The binder, an antibody Fv, covered a surface made of a lysine-rich loop, the strands beside it and the end of a helix. That surface belonged to a HicA-family addiction module toxin from the candidate phyla of bacteria. All structures were computed, and every verdict on binding was a prediction from a modelled interface rather than a measurement.

Target sequence: MTDDLGWRELINLAGVCWFVIFEGGKHTKVKAKSGKFITTIPRHHKLDRNLVKGIIKQFRLFGCDC

Starting design: VH: EVKLEESGGGLVQPGGSMKLSCAASGFTFSNALMDWVRQSPEKGLEWVAEILNKLQGYATNYAESVKGRFTISRDDSRSVVYLQMNNLKPEDTGIYYCTGPQLDYWGQGTTLTVSS VL: DIVLTQSPASLAVSLGQRATISCRASESVTEEGDTFLNWFQQKAGQPPKFLIYAGSKLLSGVPARFSGSGSGTDFSLIIHPVEEDDTAVYFCQQATYNLFTFGGGTKLEIK

Residues were numbered sequentially along each chain, not by an antibody scheme. At the start, the first two heavy-chain binding loops met the target helix around Leu61, the light chain lay across target Val20, Phe22 and Lys31 on the strands, and both chains contacted the target loop from Lys33 to Lys36. Each mutant was built on the working design, the best found up to that point, and compared with it.

Heavy-chain Asn53Phe replaced a small polar residue in CDR-H2 that rested against target Leu61. The sequence containing this swap was predicted to bind the target far more loosely, and it was dropped. No reliable bound arrangement emerged. Although phenylalanine is a natural partner for leucine, the ring may have been too bulky for this spot beside the helix.

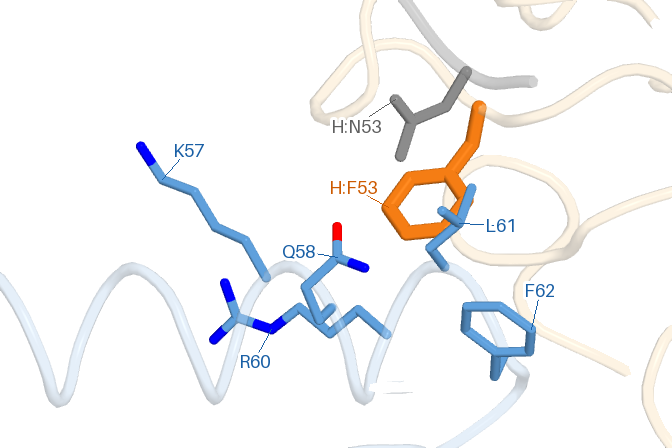
Heavy-chain Asn53Phe is overlaid on the earlier design's pose, with the old side chain in gray, the new one in orange and target Lys57, Gln58, Arg60, Leu61 and Phe62 in blue. Only one of the repeated predictions is pictured each time, with dashes for its possible hydrogen bonds; the description keeps to bonds found in a majority of the models.

Heavy-chain Leu103Asn + light-chain Leu59Trp changed two leucines that lay against target Ser34 and Lys33, respectively. The computed call on the pair was far worse, and both leucines stayed. The mutant could not be placed on the target with confidence. Lost nonpolar packing at Ser34 or crowding by tryptophan at Lys33 could have been responsible, but the swaps were not tested separately.

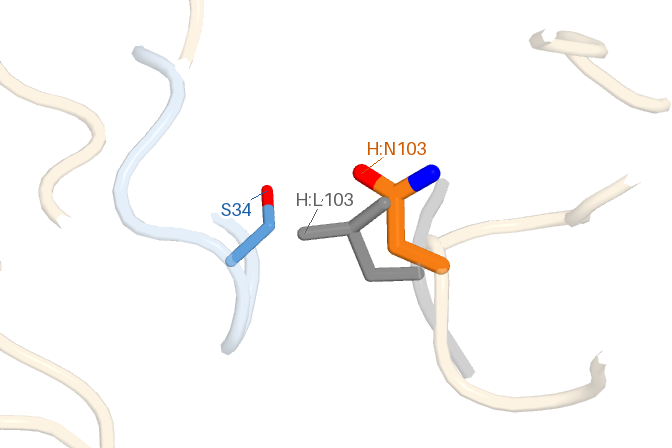
Heavy-chain Leu103Asn is overlaid on the earlier design's pose beside target Ser34.

Heavy-chain Leu52Val + Asn53Gln altered adjacent CDR-H2 residues that both touched target Leu61. With these swaps, the modelled hold of the binder on the target loosened greatly, and neither was kept. The new contacts were uncertain. Each swap preserved its chemical class, but one shortened a side chain and the other lengthened one, which suggested that the fit around Leu61 depended on shape.

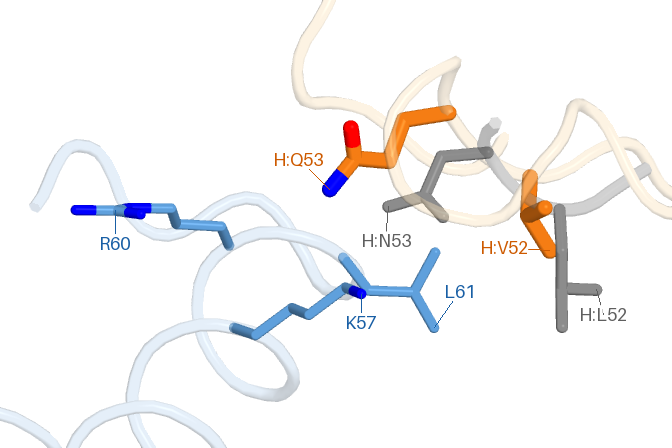
Heavy-chain Leu52Val + Asn53Gln is shown with target Lys57, Arg60 and Leu61.

Light-chain Ala95Gly removed the methyl group from a CDR-L3 residue that sat against target Gly35 and Lys36. With glycine in place, predicted binding was much weaker than for the working design, so alanine remained. The model gave no dependable complex. The methyl group probably filled a small space against the target loop, and glycine may also have made CDR-L3 more flexible.

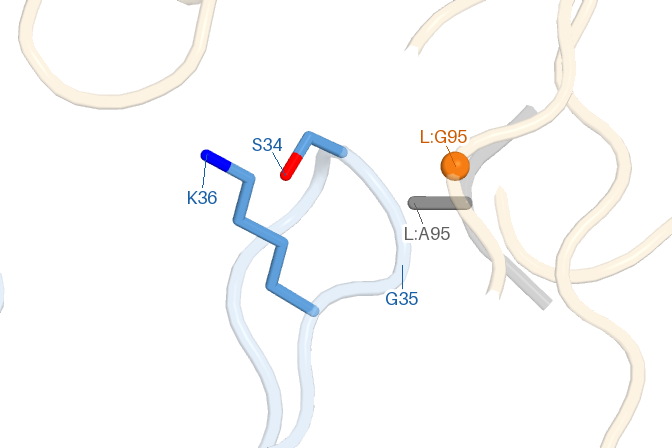
Light-chain Ala95Gly is shown with target Ser34, Gly35 and Lys36.

Heavy-chain Asn31Gly + light-chain Asn98Tyr replaced two asparagines, the first lying against target Arg60 and the second hydrogen-bonded to the backbone of target Phe37. Their computed effect on binding was strongly detrimental, and the starting sequence remained the working design. The binder's position was left in doubt. Tyrosine may have been unable to reproduce the short amide's hydrogen bond, and glycine offered Arg60 no side chain, but neither swap could be singled out.

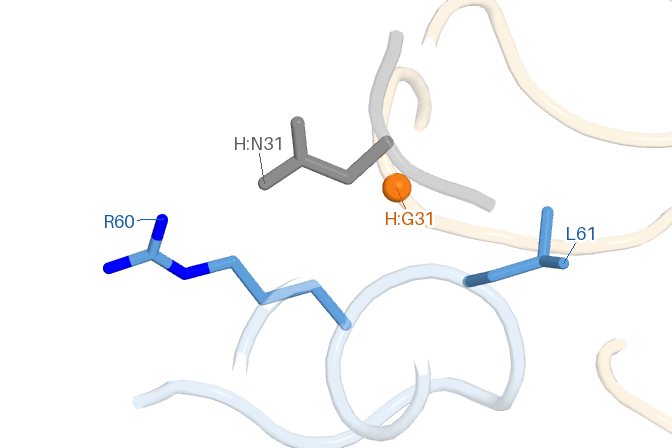
Heavy-chain Asn31Gly is overlaid on the earlier design's pose near target Arg60 and Leu61.

Heavy-chain Ala32Ser added a hydroxyl to a CDR-H1 residue that only grazed target Arg60 and Leu61. The sequence containing it was predicted to bind more tightly and became the working design. The serine itself merely brushed those residues and target Gly63, while larger changes appeared around it. Heavy-chain Leu33 and Pro101 gained packing against target Phe62, and heavy-chain Asp35 formed a salt bridge with target Lys36. Heavy-chain Gln102 gave up its hydrogen bond to target Ser34 and its contact with Lys36 and Phe62. The benefit therefore seemed indirect, perhaps a resettling of the heavy-chain loops against the end of the helix.

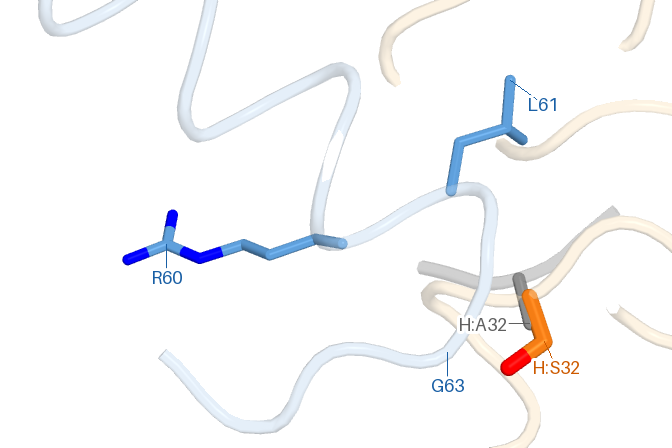
Heavy-chain Ala32Ser is shown with target Arg60, Leu61 and Gly63.

Heavy-chain Asn31Gln + light-chain Ser60Asn enlarged a residue lying against target Arg60 and another that now scarcely reached target Trp18. The predicted call was no real difference, and the pair was not adopted. The glutamine kept the Arg60 contact, the new asparagine settled against Trp18, and light-chain Glu31 gained a salt bridge with target Lys31. These added contacts may have been too exposed to water to contribute much.

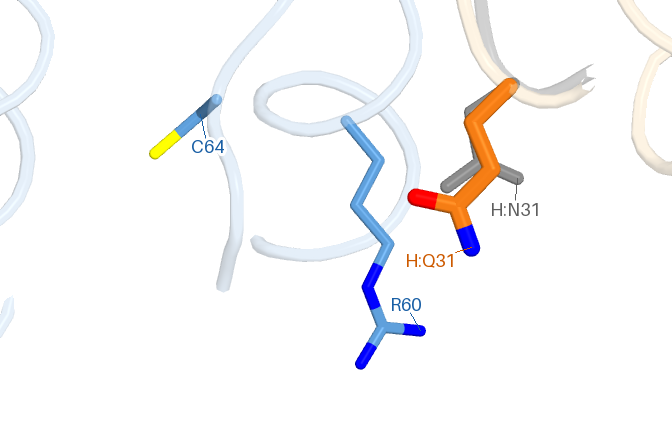
Heavy-chain Asn31Gln is shown with target Arg60 and Cys64.

Light-chain Glu32Asp shortened an acidic CDR-L1 residue that had paired with target Lys29 at the start but had no consistent partner in the working design. With this swap, the modelled hold on the target was essentially unchanged, and glutamate was retained. The aspartate did form a salt bridge with Lys29. Surface ion pairs often barely repay the cost of shedding water, which may have been the case here.

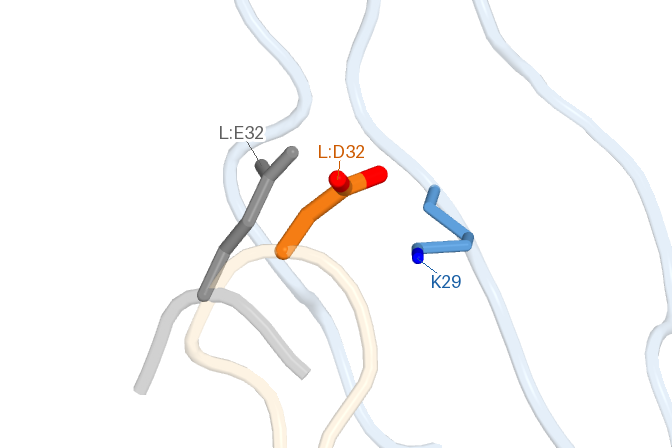
Light-chain Glu32Asp is shown with target Lys29.

Heavy-chain Asn31Asp + Gln102Gly changed the residue next to target Arg60 and removed a CDR-H3 side chain. In the working design, that glutamine lay against target Phe19, Ala32 and Lys33 and hydrogen-bonded to the Lys33 backbone. With both swaps in place, binding was predicted to be far weaker, and the mutant was set aside. No trustworthy interface could be read from it. Glycine plausibly left a gap against the target loop or slackened CDR-H3, although this mutant alone could not separate the two swaps.

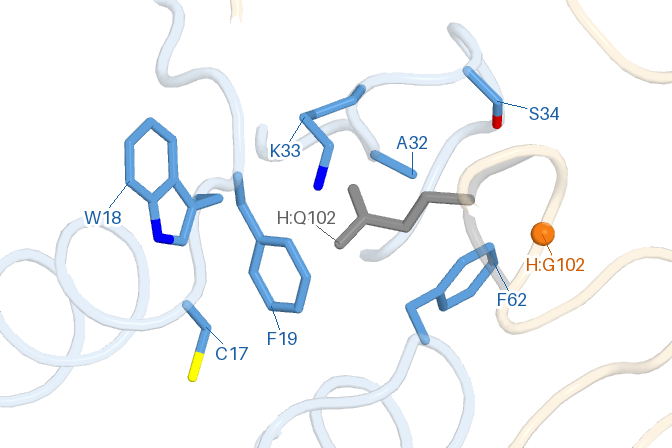
Heavy-chain Gln102Gly is overlaid on the earlier design's pose among target residues including Phe19, Ala32, Lys33, Ser34 and Phe62.

Light-chain Asn98Asp put an acid in place of the CDR-L3 amide that hydrogen-bonded to the backbone of target Phe37. The predicted effect on binding was severely detrimental, and asparagine stayed. The model yielded no convincing placement. Aspartate has nearly the same shape, but its charged side chain cannot donate a hydrogen bond. A need for a compact, neutral donor would explain this result and would also fit the earlier mutant carrying tyrosine here.

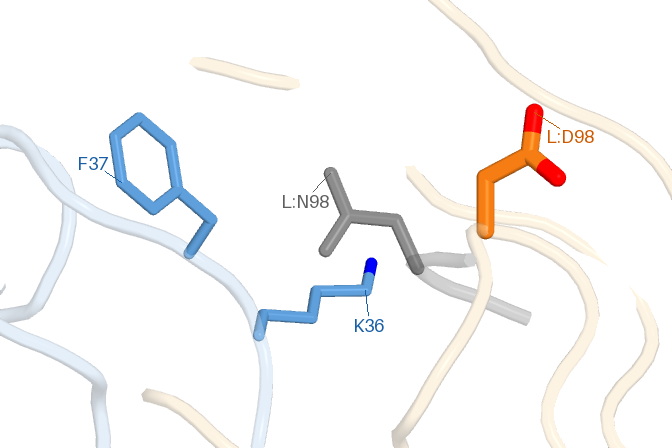
Light-chain Asn98Asp is overlaid on the earlier design's pose beside target Lys36 and Phe37.

Heavy-chain Pro101Ile replaced a CDR-H3 proline nestled against target Phe62 and Gly63. The sequence containing isoleucine was computed to bind more loosely and was not kept. The new side chain made only glancing contact with those residues. Next to it, heavy-chain Gln102 moved onto target Phe62 and lost its contacts with Phe19 and Lys33, including the backbone hydrogen bond. The proline ring probably both fitted the surface and held the loop in shape.

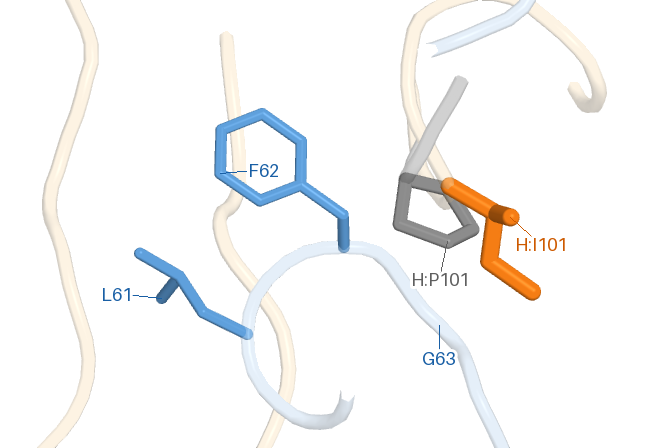
Heavy-chain Pro101Ile is shown with target Leu61, Phe62 and Gly63.

Heavy-chain Asn31Asp + Gln102Asp placed acids at the position touching target Arg60 and the one touching target Phe19, Ala32 and Lys33. The computed call was better, and both swaps joined Ala32Ser in the working design. Heavy-chain Asp31 still lay against Arg60, without a salt bridge. Heavy-chain Asp102 fitted against target Ala32, Ser34 and Phe62 and hydrogen-bonded to both the backbone and the side chain of Ser34. Light-chain Glu31 and Glu32 gained salt bridges with target Lys31 and Lys29, respectively, and light-chain Tyr53 reached target Trp18. In exchange, heavy-chain Asp35 lost its bridge to target Lys36, and heavy-chain Asp104 lost packing against target Lys33.

A short carboxylate is well suited to accepting hydrogen bonds from a serine's backbone amide and hydroxyl, which offered a likely explanation. This mutant differed from Asn31Asp + Gln102Gly only at heavy-chain position 102, so aspartate was clearly favored over glycine there. The gain over the previous working design, however, could not be assigned to either swap alone.

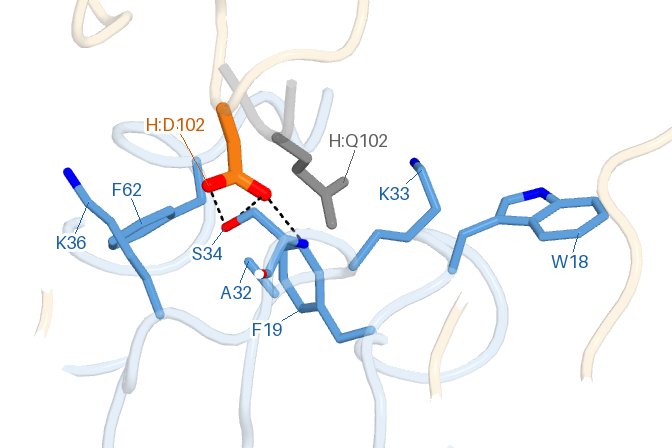
Heavy-chain Gln102Asp is shown with target Trp18, Phe19, Ala32, Lys33, Ser34, Lys36 and Phe62.

Heavy-chain Glu50Thr replaced a CDR-H2 glutamate that formed a salt bridge with target Lys36. With threonine, the predicted hold on the target loosened, and the swap was discarded. The shorter, neutral side chain hardly reached the lysine. Loss of the charge pair was the likely cause, especially as heavy-chain Asp35 no longer paired with that lysine in the working design.

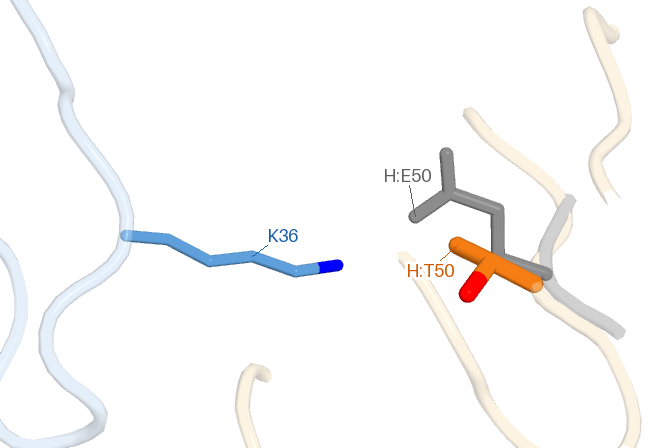
Heavy-chain Glu50Thr is shown with target Lys36.

Light-chain Asp34Tyr introduced an aromatic ring at a CDR-L1 position that touched target Phe22. With tyrosine in place, modelled binding was about the same as for the working design, which kept its aspartate. The tyrosine lay against Phe22 too and found no new partner, suggesting that the site had room for a ring but little use for one.

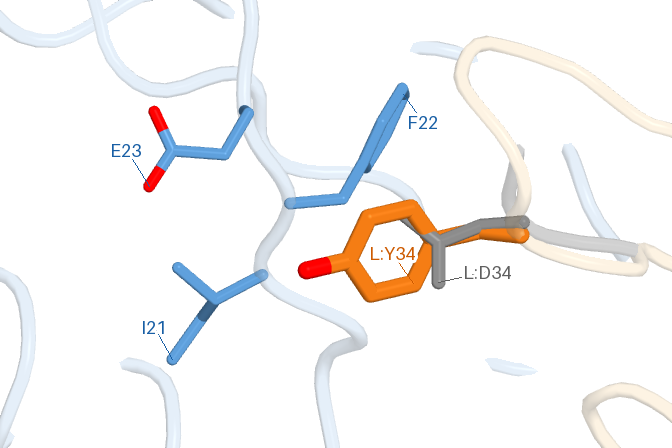
Light-chain Asp34Tyr is shown with target Ile21, Phe22 and Glu23.

Light-chain Glu32Asp + Asp34Tyr combined two swaps previously tried singly. Both original residues now touched target Phe22, and the glutamate also paired with target Lys29. The predicted effect on binding was roughly neutral, and the pair was not carried forward. The new residues made the same contacts as the old ones, consistent with a tolerant stretch of CDR-L1.

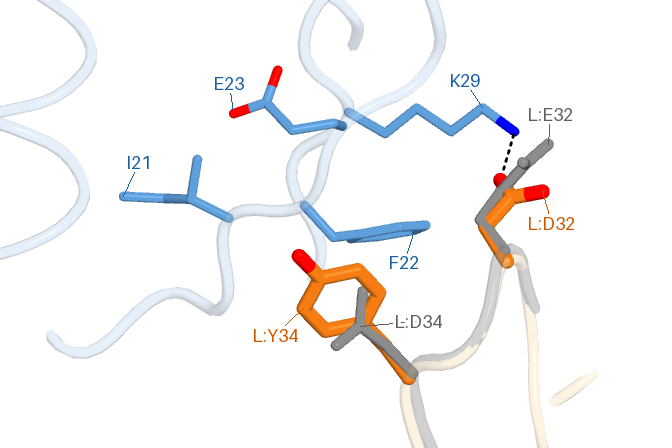
Light-chain Glu32Asp + Asp34Tyr is shown with target Ile21, Phe22, Glu23 and Lys29.

The best design overall carried heavy-chain Asn31Asp + Ala32Ser + Gln102Asp and an unchanged light chain. It was predicted to bind far better than the starting design, and its interface was modelled with confidence.

Final design: VH: EVKLEESGGGLVQPGGSMKLSCAASGFTFSDSLMDWVRQSPEKGLEWVAEILNKLQGYATNYAESVKGRFTISRDDSRSVVYLQMNNLKPEDTGIYYCTGPDLDYWGQGTTLTVSS VL: DIVLTQSPASLAVSLGQRATISCRASESVTEEGDTFLNWFQQKAGQPPKFLIYAGSKLLSGVPARFSGSGSGTDFSLIIHPVEEDDTAVYFCQQATYNLFTFGGGTKLEIK

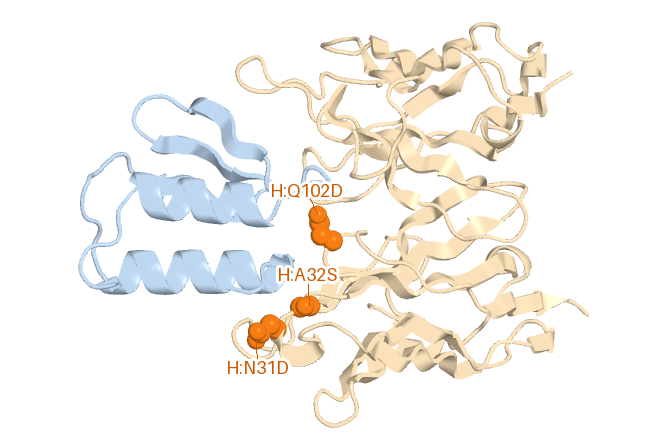
The whole final complex is shown with the target in pale blue, the binder in pale orange and the side chains that differ from the start as orange spheres.

Taken together, the predictions favored a binder that met the target loop from Lys33 to Phe37 with acids and closely fitted side chains. Heavy-chain Glu50 paired with target Lys36, heavy-chain Asp102 hydrogen-bonded to target Ser34, light-chain Ala95 supplied a small packing group, and light-chain Asn98 offered a neutral amide to the target backbone. Heavy-chain Asp104 at target Lys33 and the light-chain aromatic residues also lined the interface but were never varied. At the target helix, the predictions favored keeping heavy-chain Leu52, Asn53 and Pro101, with serine at heavy-chain position 32. Aspartate at heavy-chain position 31 was favored only as part of the pair with Asp102.

Light-chain positions 32 and 34 accepted the alternatives tried without predicted gain, and an extra contact did not in itself make a better design. The changes to avoid were glycine at packed positions, altered side-chain size around target Leu61, loss of the acid facing target Lys36, and replacement of heavy-chain Pro101, light-chain Asn98 or the pair of leucines against target Lys33 and Ser34.